# Minibinder variants against the nucleoid-associated protein JO132_20855

## The target and its site

The target was JO132_20855, a nucleoid-associated protein from Streptosporangiales, and the sequence used may represent one domain of it. The site lay mainly along two helical stretches, one near the N-terminus and one further along the chain, with neighboring loops. All structures and binding outcomes described here came from computational prediction, and none was measured.

Target sequence: MDMQQLFAAAQQMQEQLMNAQQALADAEVTGTAGGGLVKATVNGQGELLDLSIEAAAVHPDDPPEETARTIADLVLAAVRDACRAAEDLQQQQMGPFAAAVQGGLPGLNLPGGLDLSGLGIGAPAPGGEAPAGQDDADDQET

Starting binder, a helical minibinder of 65 residues: SNFFEQLLKLAEEMAEKAKSKEEAERAYALLIVLASLAEQRGISSEEVERRLERAFERLEKILNR

Backbone model:
Amino acid sequence: MDMQQLFAAAQQMQEQLMNAQQALADAEVTGTAGGGLVKATVNGQGELLDLSIEAAAVHPDDPPEETARTIADLVLAAVRDACRAAEDLQQQQMGPFAAAVQGGLPGLNLPGGLDLSGLGIGAPAPGGEAPAGQDDADDQET
Amino acid sequence: SNFFEQLLKLAEEMAEKAKSKEEAERAYALLIVLASLAEQRGISSEEVERRLERAFERLEKILNR
């Protein structure tokens, strides 16, 4: 294959990757600890978005340092649980992408793949040829 | 991030399994995207660069035949 086709394929893959990354950034998953006393919310990329601690997690009869340690342990557990859910979501997004790029089938499109050309491919040492023009595909496909 | 690592593993598997020029071209295209992404996000490391280089070299042997 010549370099022109190679860079066109890379541009299409970058667009599909951008769509997958956006879907992950927009998705939210939660993790909990202490029977729900602590709840962590992350996006599909594992970024922590929110953390809530129920007042019941504070035991006023306990020494303050023990309460603080217990809450810290619950936060760590809730965040790890949320991140595990985000990893599961990433693997779900990985399956369709892997099928498209490994299959090599002409014309195979990922579900939710967009033919977006708003972000250029920053490929190292580009071939210098222009990629093939976009088809007149519907812009409203998601 | 964990997502970049998964993509890099996918590209490495594609490079190992590529038997045709078409399969090698797809793996090569993914490697180009990953190299660009690693540079843009500053997640390049000696290990990442070595893994990318090894996969590129493997595919170039197929593509230059």

At the start, Phe3, Leu7, Leu10 and Met14 of binder helix 1 lay against a largely nonpolar target surface that included Leu17, Met94, Phe97 and Val101. Binder helix 2 followed the target's N-terminal stretch from Met1 to Gln14. Each variant was built from the best design so far, called the template, and compared with it.

## Contacts along binder helices 1 and 2

E22D/A29L ranked worse than the starting design. Binder Glu22 had made no steady contact, whereas Ala29 sat against target Ala9, Ala10 and Met13. The variant could not be placed on the target with confidence. A leucine may be too bulky where two helices approach so closely, although its effect was not separated from that of Asp22.

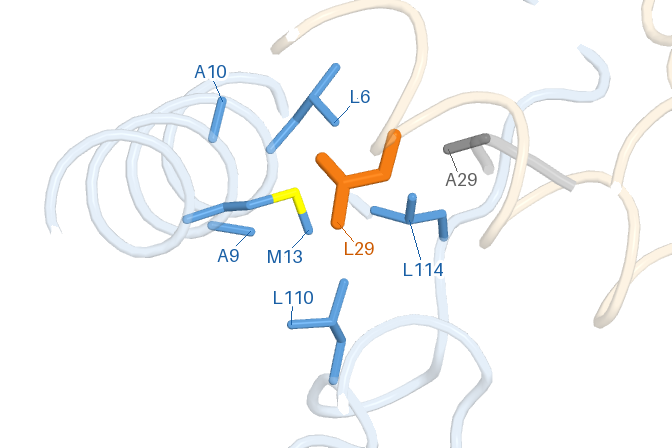
A29L beside target Ala9, Ala10 and Met13, with the old side chain in gray, the new one in orange and target residues in blue. The close-ups each come from a single predicted structure, whose polar contacts are dashed; the discussion ignores those that don't recur across predictions.

Predicted affinity fell with F3N/V33L. In the template, binder Phe3 rested on target Leu17, Gln21, Leu24, Gln90 and Met94, and binder Val33 met Ala10, Met13 and Gln14. No reliable binding arrangement emerged for the variant. Asparagine offers little of an aromatic ring's nonpolar surface, and leucine needs more room than valine, so either mutation could have been responsible.

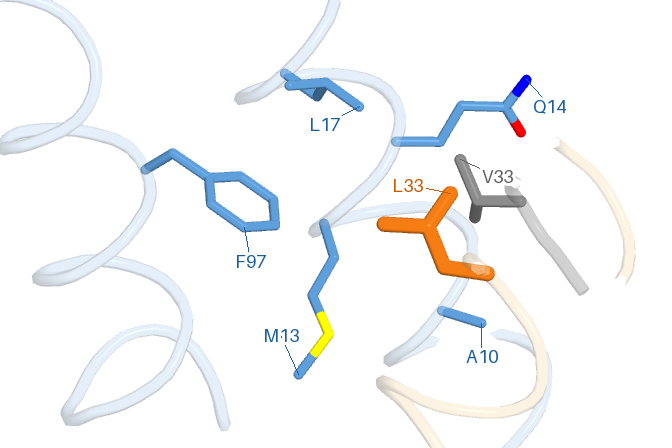
V33L with target Ala10, Met13, Gln14 and Leu17.

E13F/R26Y was expected to hurt binding. Binder Glu13 had no persistent partner, and binder Arg26 only grazed target Met13, Val101, Gly104 and Leu105. With aromatic rings in place of both charged side chains, the binder's position became uncertain. The sparse original contacts did not explain the result.

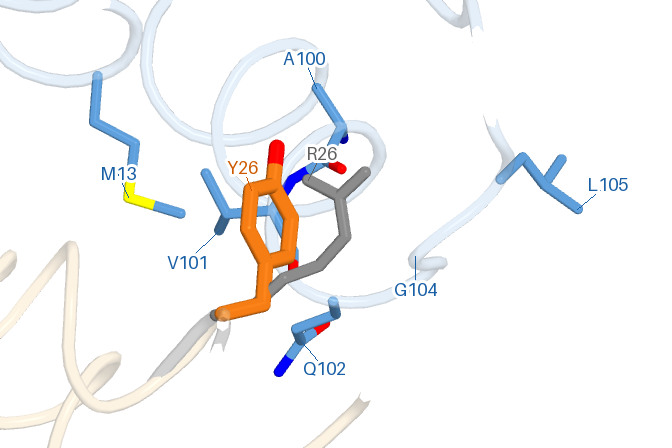
R26Y near target Met13, Val101, Gly104 and Leu105, with the variant superimposed on the template's pose.

I32E brought a large predicted loss. Binder Ile32 had covered target Leu6 and Ala10, and the glutamate variant found no dependable pose. Neither target side chain can compensate a carboxylate for the water it sheds on burial, so the charge was probably ill suited to this patch.

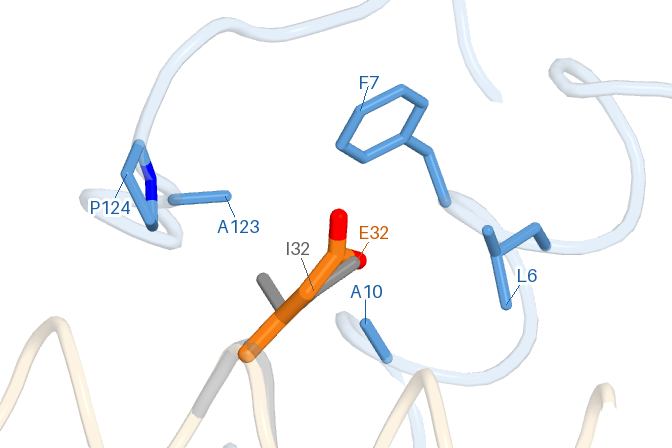
I32E near target Leu6, Phe7 and Ala10, with the variant superimposed on the template's pose.

Q6R/E25I ranked far better. Binder Gln6 had donated or accepted a hydrogen bond at target Gln90. Arg6 instead formed a salt bridge with Glu87, hydrogen-bonded to Gln91 and lay against Gln91 and Met94. At binder position 25, glutamate had touched target Met1, while isoleucine settled on Leu6. Binder Leu7 lost its contact with target Leu17.

Both new side chains suited their surroundings: arginine carries a charged tip on a stem able to pack, and isoleucine matches a leucine's nonpolar surface. Their shares of the gain were not separated. This variant became the template.

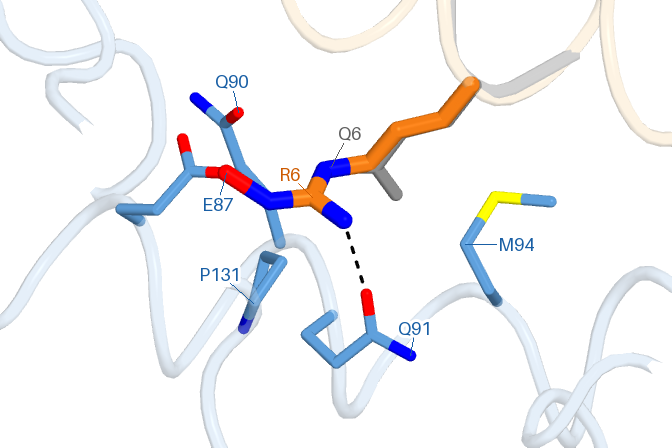
Q6R with target Glu87, Gln90, Gln91 and Met94, with the previous binder superimposed on the new pose.

## The nonpolar center and its borders

Predicted affinity dropped sharply with L10V. Binder Leu10 had reached target Met94, Phe97, Ala98 and Leu116, but with valine the complex was no longer confidently modelled. Valine is shorter, branches next to the backbone and favors helices less, so it may have filled this space poorly or weakened helix 1.

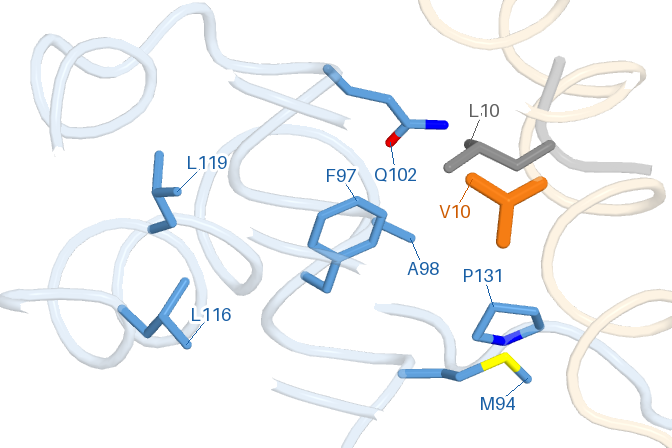
L10V among target Met94, Phe97, Ala98 and Leu116.

F4L/L37P ranked far worse. Binder Phe4 had lacked a steady contact, and Leu4 merely brushed target Gln21. Binder Leu37 had lightly touched target Leu17 and Gln21, while Pro37 kept no steady contact. Elsewhere, binder Arg26 gained packing and a backbone hydrogen bond at target Gly103. These small changes did not account for so large a loss. Proline may have distorted helix 2, or the binder's fold may have depended on Phe4.

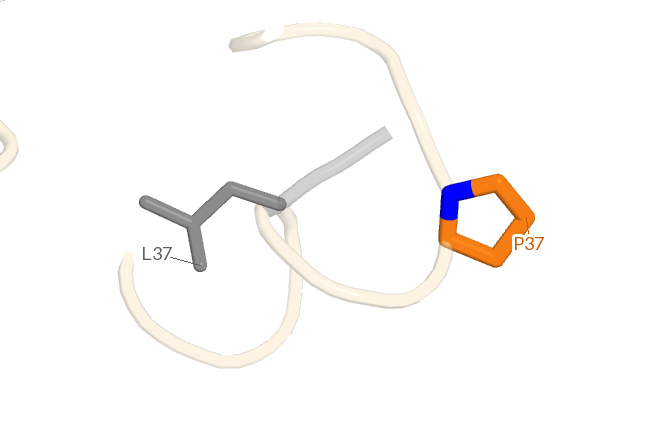
L37P, with the previous binder superimposed on the new pose and no target residue near enough to be drawn.

L30I was expected to hurt binding severely. Binder Leu30 had spanned target Met13 and Phe97, touching both helical stretches of the site, and the isoleucine variant had no well-defined placement. Because the two residues are isomers, the result suggested that shape or helix preference mattered here beyond hydrophobicity.

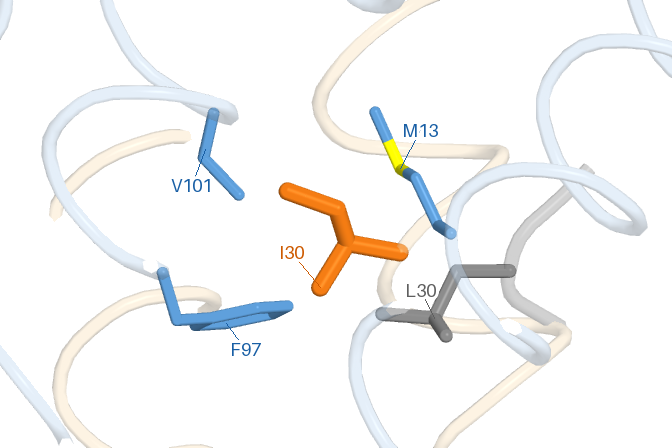
L30I with target Met13, Phe97 and Val101.

A large predicted loss also followed N2Y/L30V. Binder Asn2 had only skimmed target Glu87 and Gln90, while Leu30 lay on Met13 and Phe97. Again the prediction settled on no trustworthy pose. Valine shares isoleucine's branching at the β-carbon, which fitted the idea that position 30 tolerates such side chains poorly, though Tyr2 may have contributed.

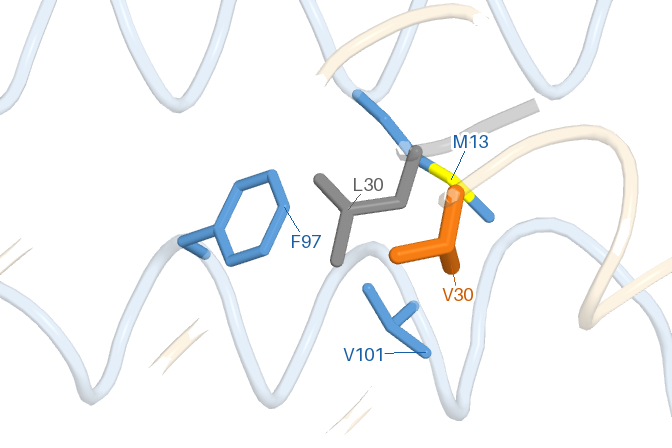
L30V with target Met13, Phe97 and Val101.

I25M ranked worse. Binder Met25 still rested on target Leu6, as Ile25 had, but the pose shifted. Binder Arg6 lost its salt bridge to target Glu87, and binder Leu7 regained target Leu17. The more rigid isoleucine may have held the binder in a better register, with effects reaching the other helix.

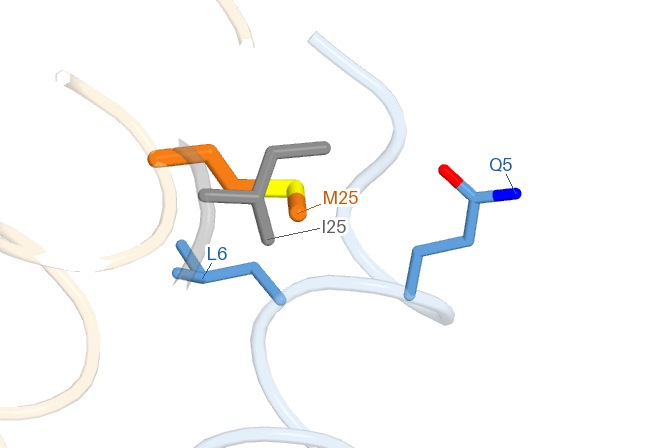
I25M beside target Gln5 and Leu6.

With E23L/Y28F, predicted affinity fell steeply. Binder Glu23 had no steady target contact, and Tyr28 lay against target Leu6. The variant's placement was too uncertain to assign new contacts. Phenylalanine keeps the ring and removes only the hydroxyl, for which no hydrogen bond to the target had been seen, so the contacts left this loss unexplained.

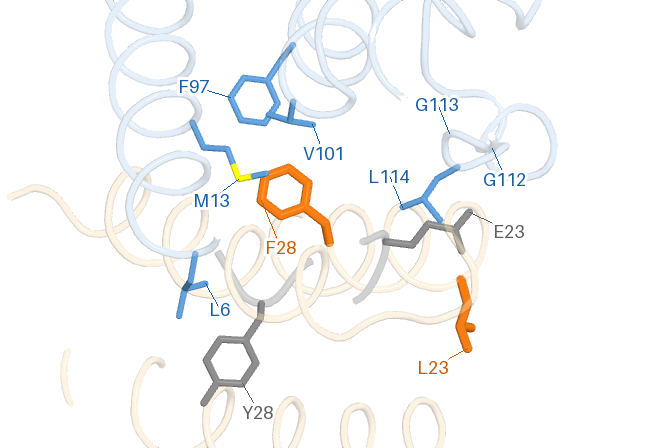
E23L/Y28F with target Leu6, Met13, Val101 and Leu114, with the variant superimposed on the template's pose.

S1R/L10I produced a large predicted loss. Binder Ser1 had no lasting partner, whereas Leu10 sat among target Met94, Phe97, Ala98 and Leu116. No convincing pose was obtained. An effect of Arg1 could not be excluded, but together with L10V the result suggested that β-branched side chains suit position 10 poorly, even at the size of leucine.

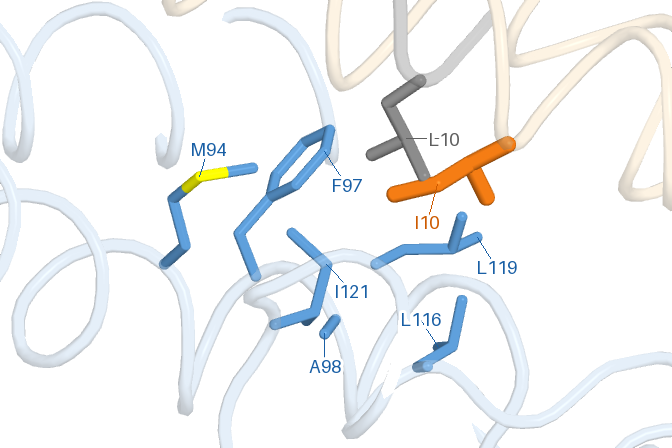
L10I among target Met94, Phe97, Ala98 and Leu116.

## The binder's N-terminus and helix 1

N2S/E16K gave a predicted gain. Where binder Asn2 had made only glancing contact with target Glu87 and Gln90, Ser2 hydrogen-bonded to Gln90. Binder Arg6 also gained packing against that glutamine. Neither Glu16 nor Lys16 of the binder touched the target steadily. The new hydrogen bond was a plausible cause, but the charge reversal could also have helped near an acidic target. Both mutations were carried into the template.

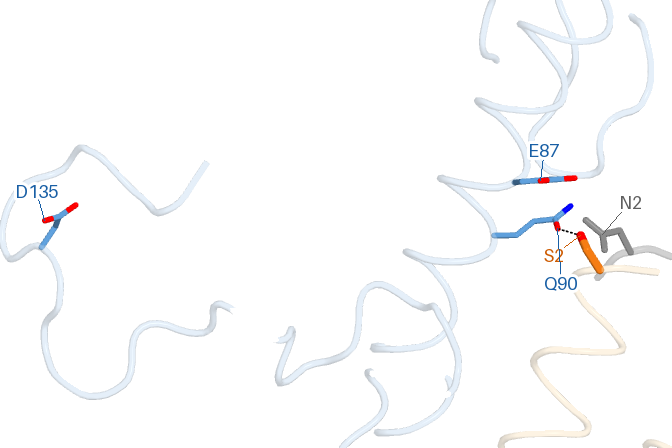
N2S near target Glu87 and Gln90.

R6K/V33A ranked far worse. In this template, binder Arg6 lay along target Gln90, Gln91 and Met94. Lys6 kept Gln90 and Met94, lost Gln91 and formed a salt bridge with Glu87. Binder Val33 had touched target Ala10 and Gln14, whereas Ala33 touched Met13 and Gln14.

The pose shifted, bringing binder Leu7 onto target Leu17 and binder Ile32 onto target Ala10. Meanwhile, binder Leu10 left target Ala98, and binder Ile25 left target Gln5 and Leu6. The salt bridge evidently did not offset the other changes, though the loss could not be assigned to either mutation.

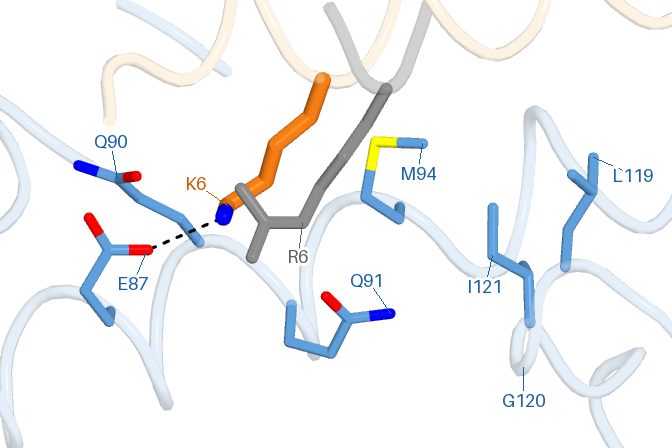
R6K with target Glu87, Gln90, Gln91 and Met94.

Predicted affinity rose with M14A. Binder Ala14 kept the contact that Met14 had made with target Val101, and the pose shifted. Binder Leu10 now reached Val101 too, and binder Arg26 moved from target Met13 to Val101 and Gly103. Binder Leu30 lost target Phe97. The smaller side chain probably made room for its neighbors to gather around Val101. This variant became the template.

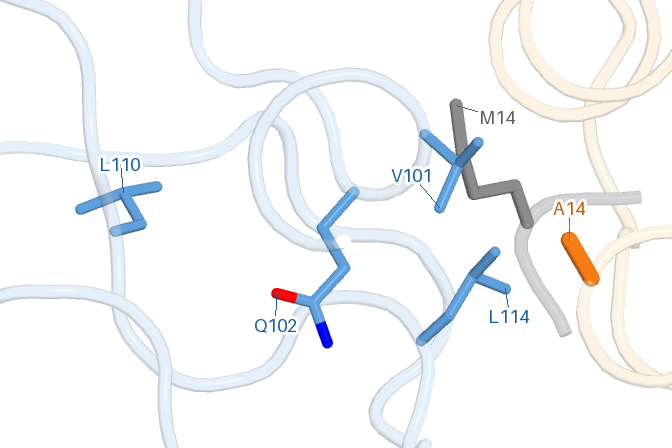
M14A near target Val101 and Gln102.

L7T was expected to hurt binding greatly. Binder Leu7 had lain against target Met94 and Phe97, but Thr7 only grazed Met94, and binder Leu10 lost target Val101. The short, polar threonine probably could not cover this nonpolar surface, loosening the packing further along helix 1. The template was retained.

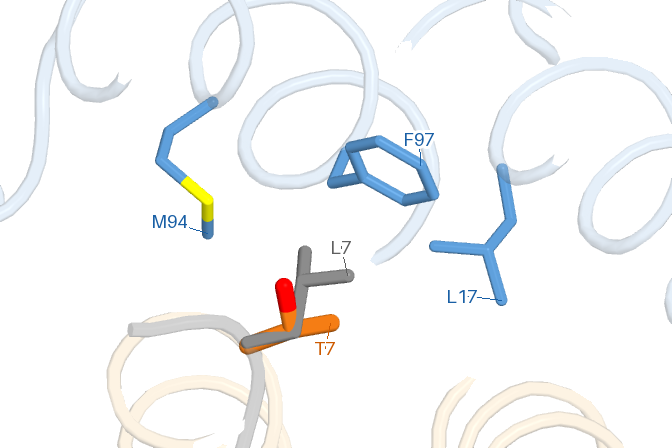
L7T with target Leu17, Met94 and Phe97.

## The assembled interface

The best design carried N2S/Q6R/M14A/E16K/E25I. It ranked far better than the starting binder, and its interface was predicted with confidence.

Final binder sequence: SSFFERLLKLAEEAAKKAKSKEEAIRAYALLIVLASLAEQRGISSEEVERRLERAFERLEKILNR

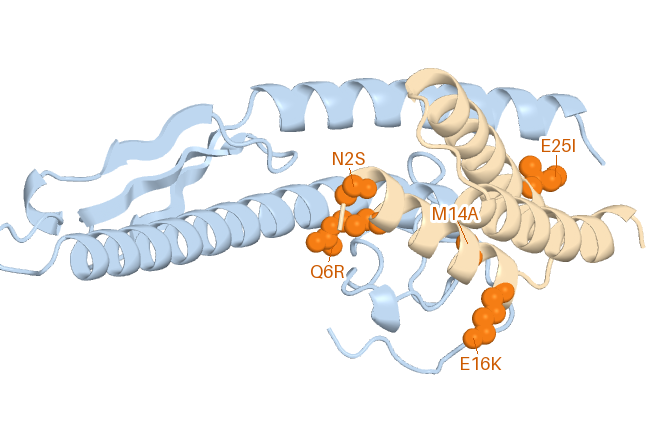
The whole final complex, with the target in pale blue, the binder in pale orange and side chains that differ from the start as orange spheres.

The predictions favored a nonpolar center built from binder Phe3, Leu7 and Leu10, all resting on target Met94 and Phe97. Leucine was preferred over the β-branched alternatives tried at binder positions 7, 10 and 30, with Leu30 finally lying on target Met13 and Val101. At binder position 14, beside target Val101, small alanine was favored over methionine.

Along the target's N-terminal helix, the favored design placed binder Ile25, Tyr28 and Ile32 on Leu6, with compact Ala29 and Val33 against Ala10 and Met13. At the polar edge, it used binder Arg6 to engage target Glu87 and Gln91, with serine at binder position 2. Support for the choices at binder positions 2, 3, 6, 28, 29 and 33 came only from paired mutations.

The predictions argued against a negative charge at binder position 32, a short polar residue at 7, β-branching at 10 or 30, and methionine in place of Ile25. More tentatively, they disfavored extra bulk at 29 or 33 and proline within helix 2.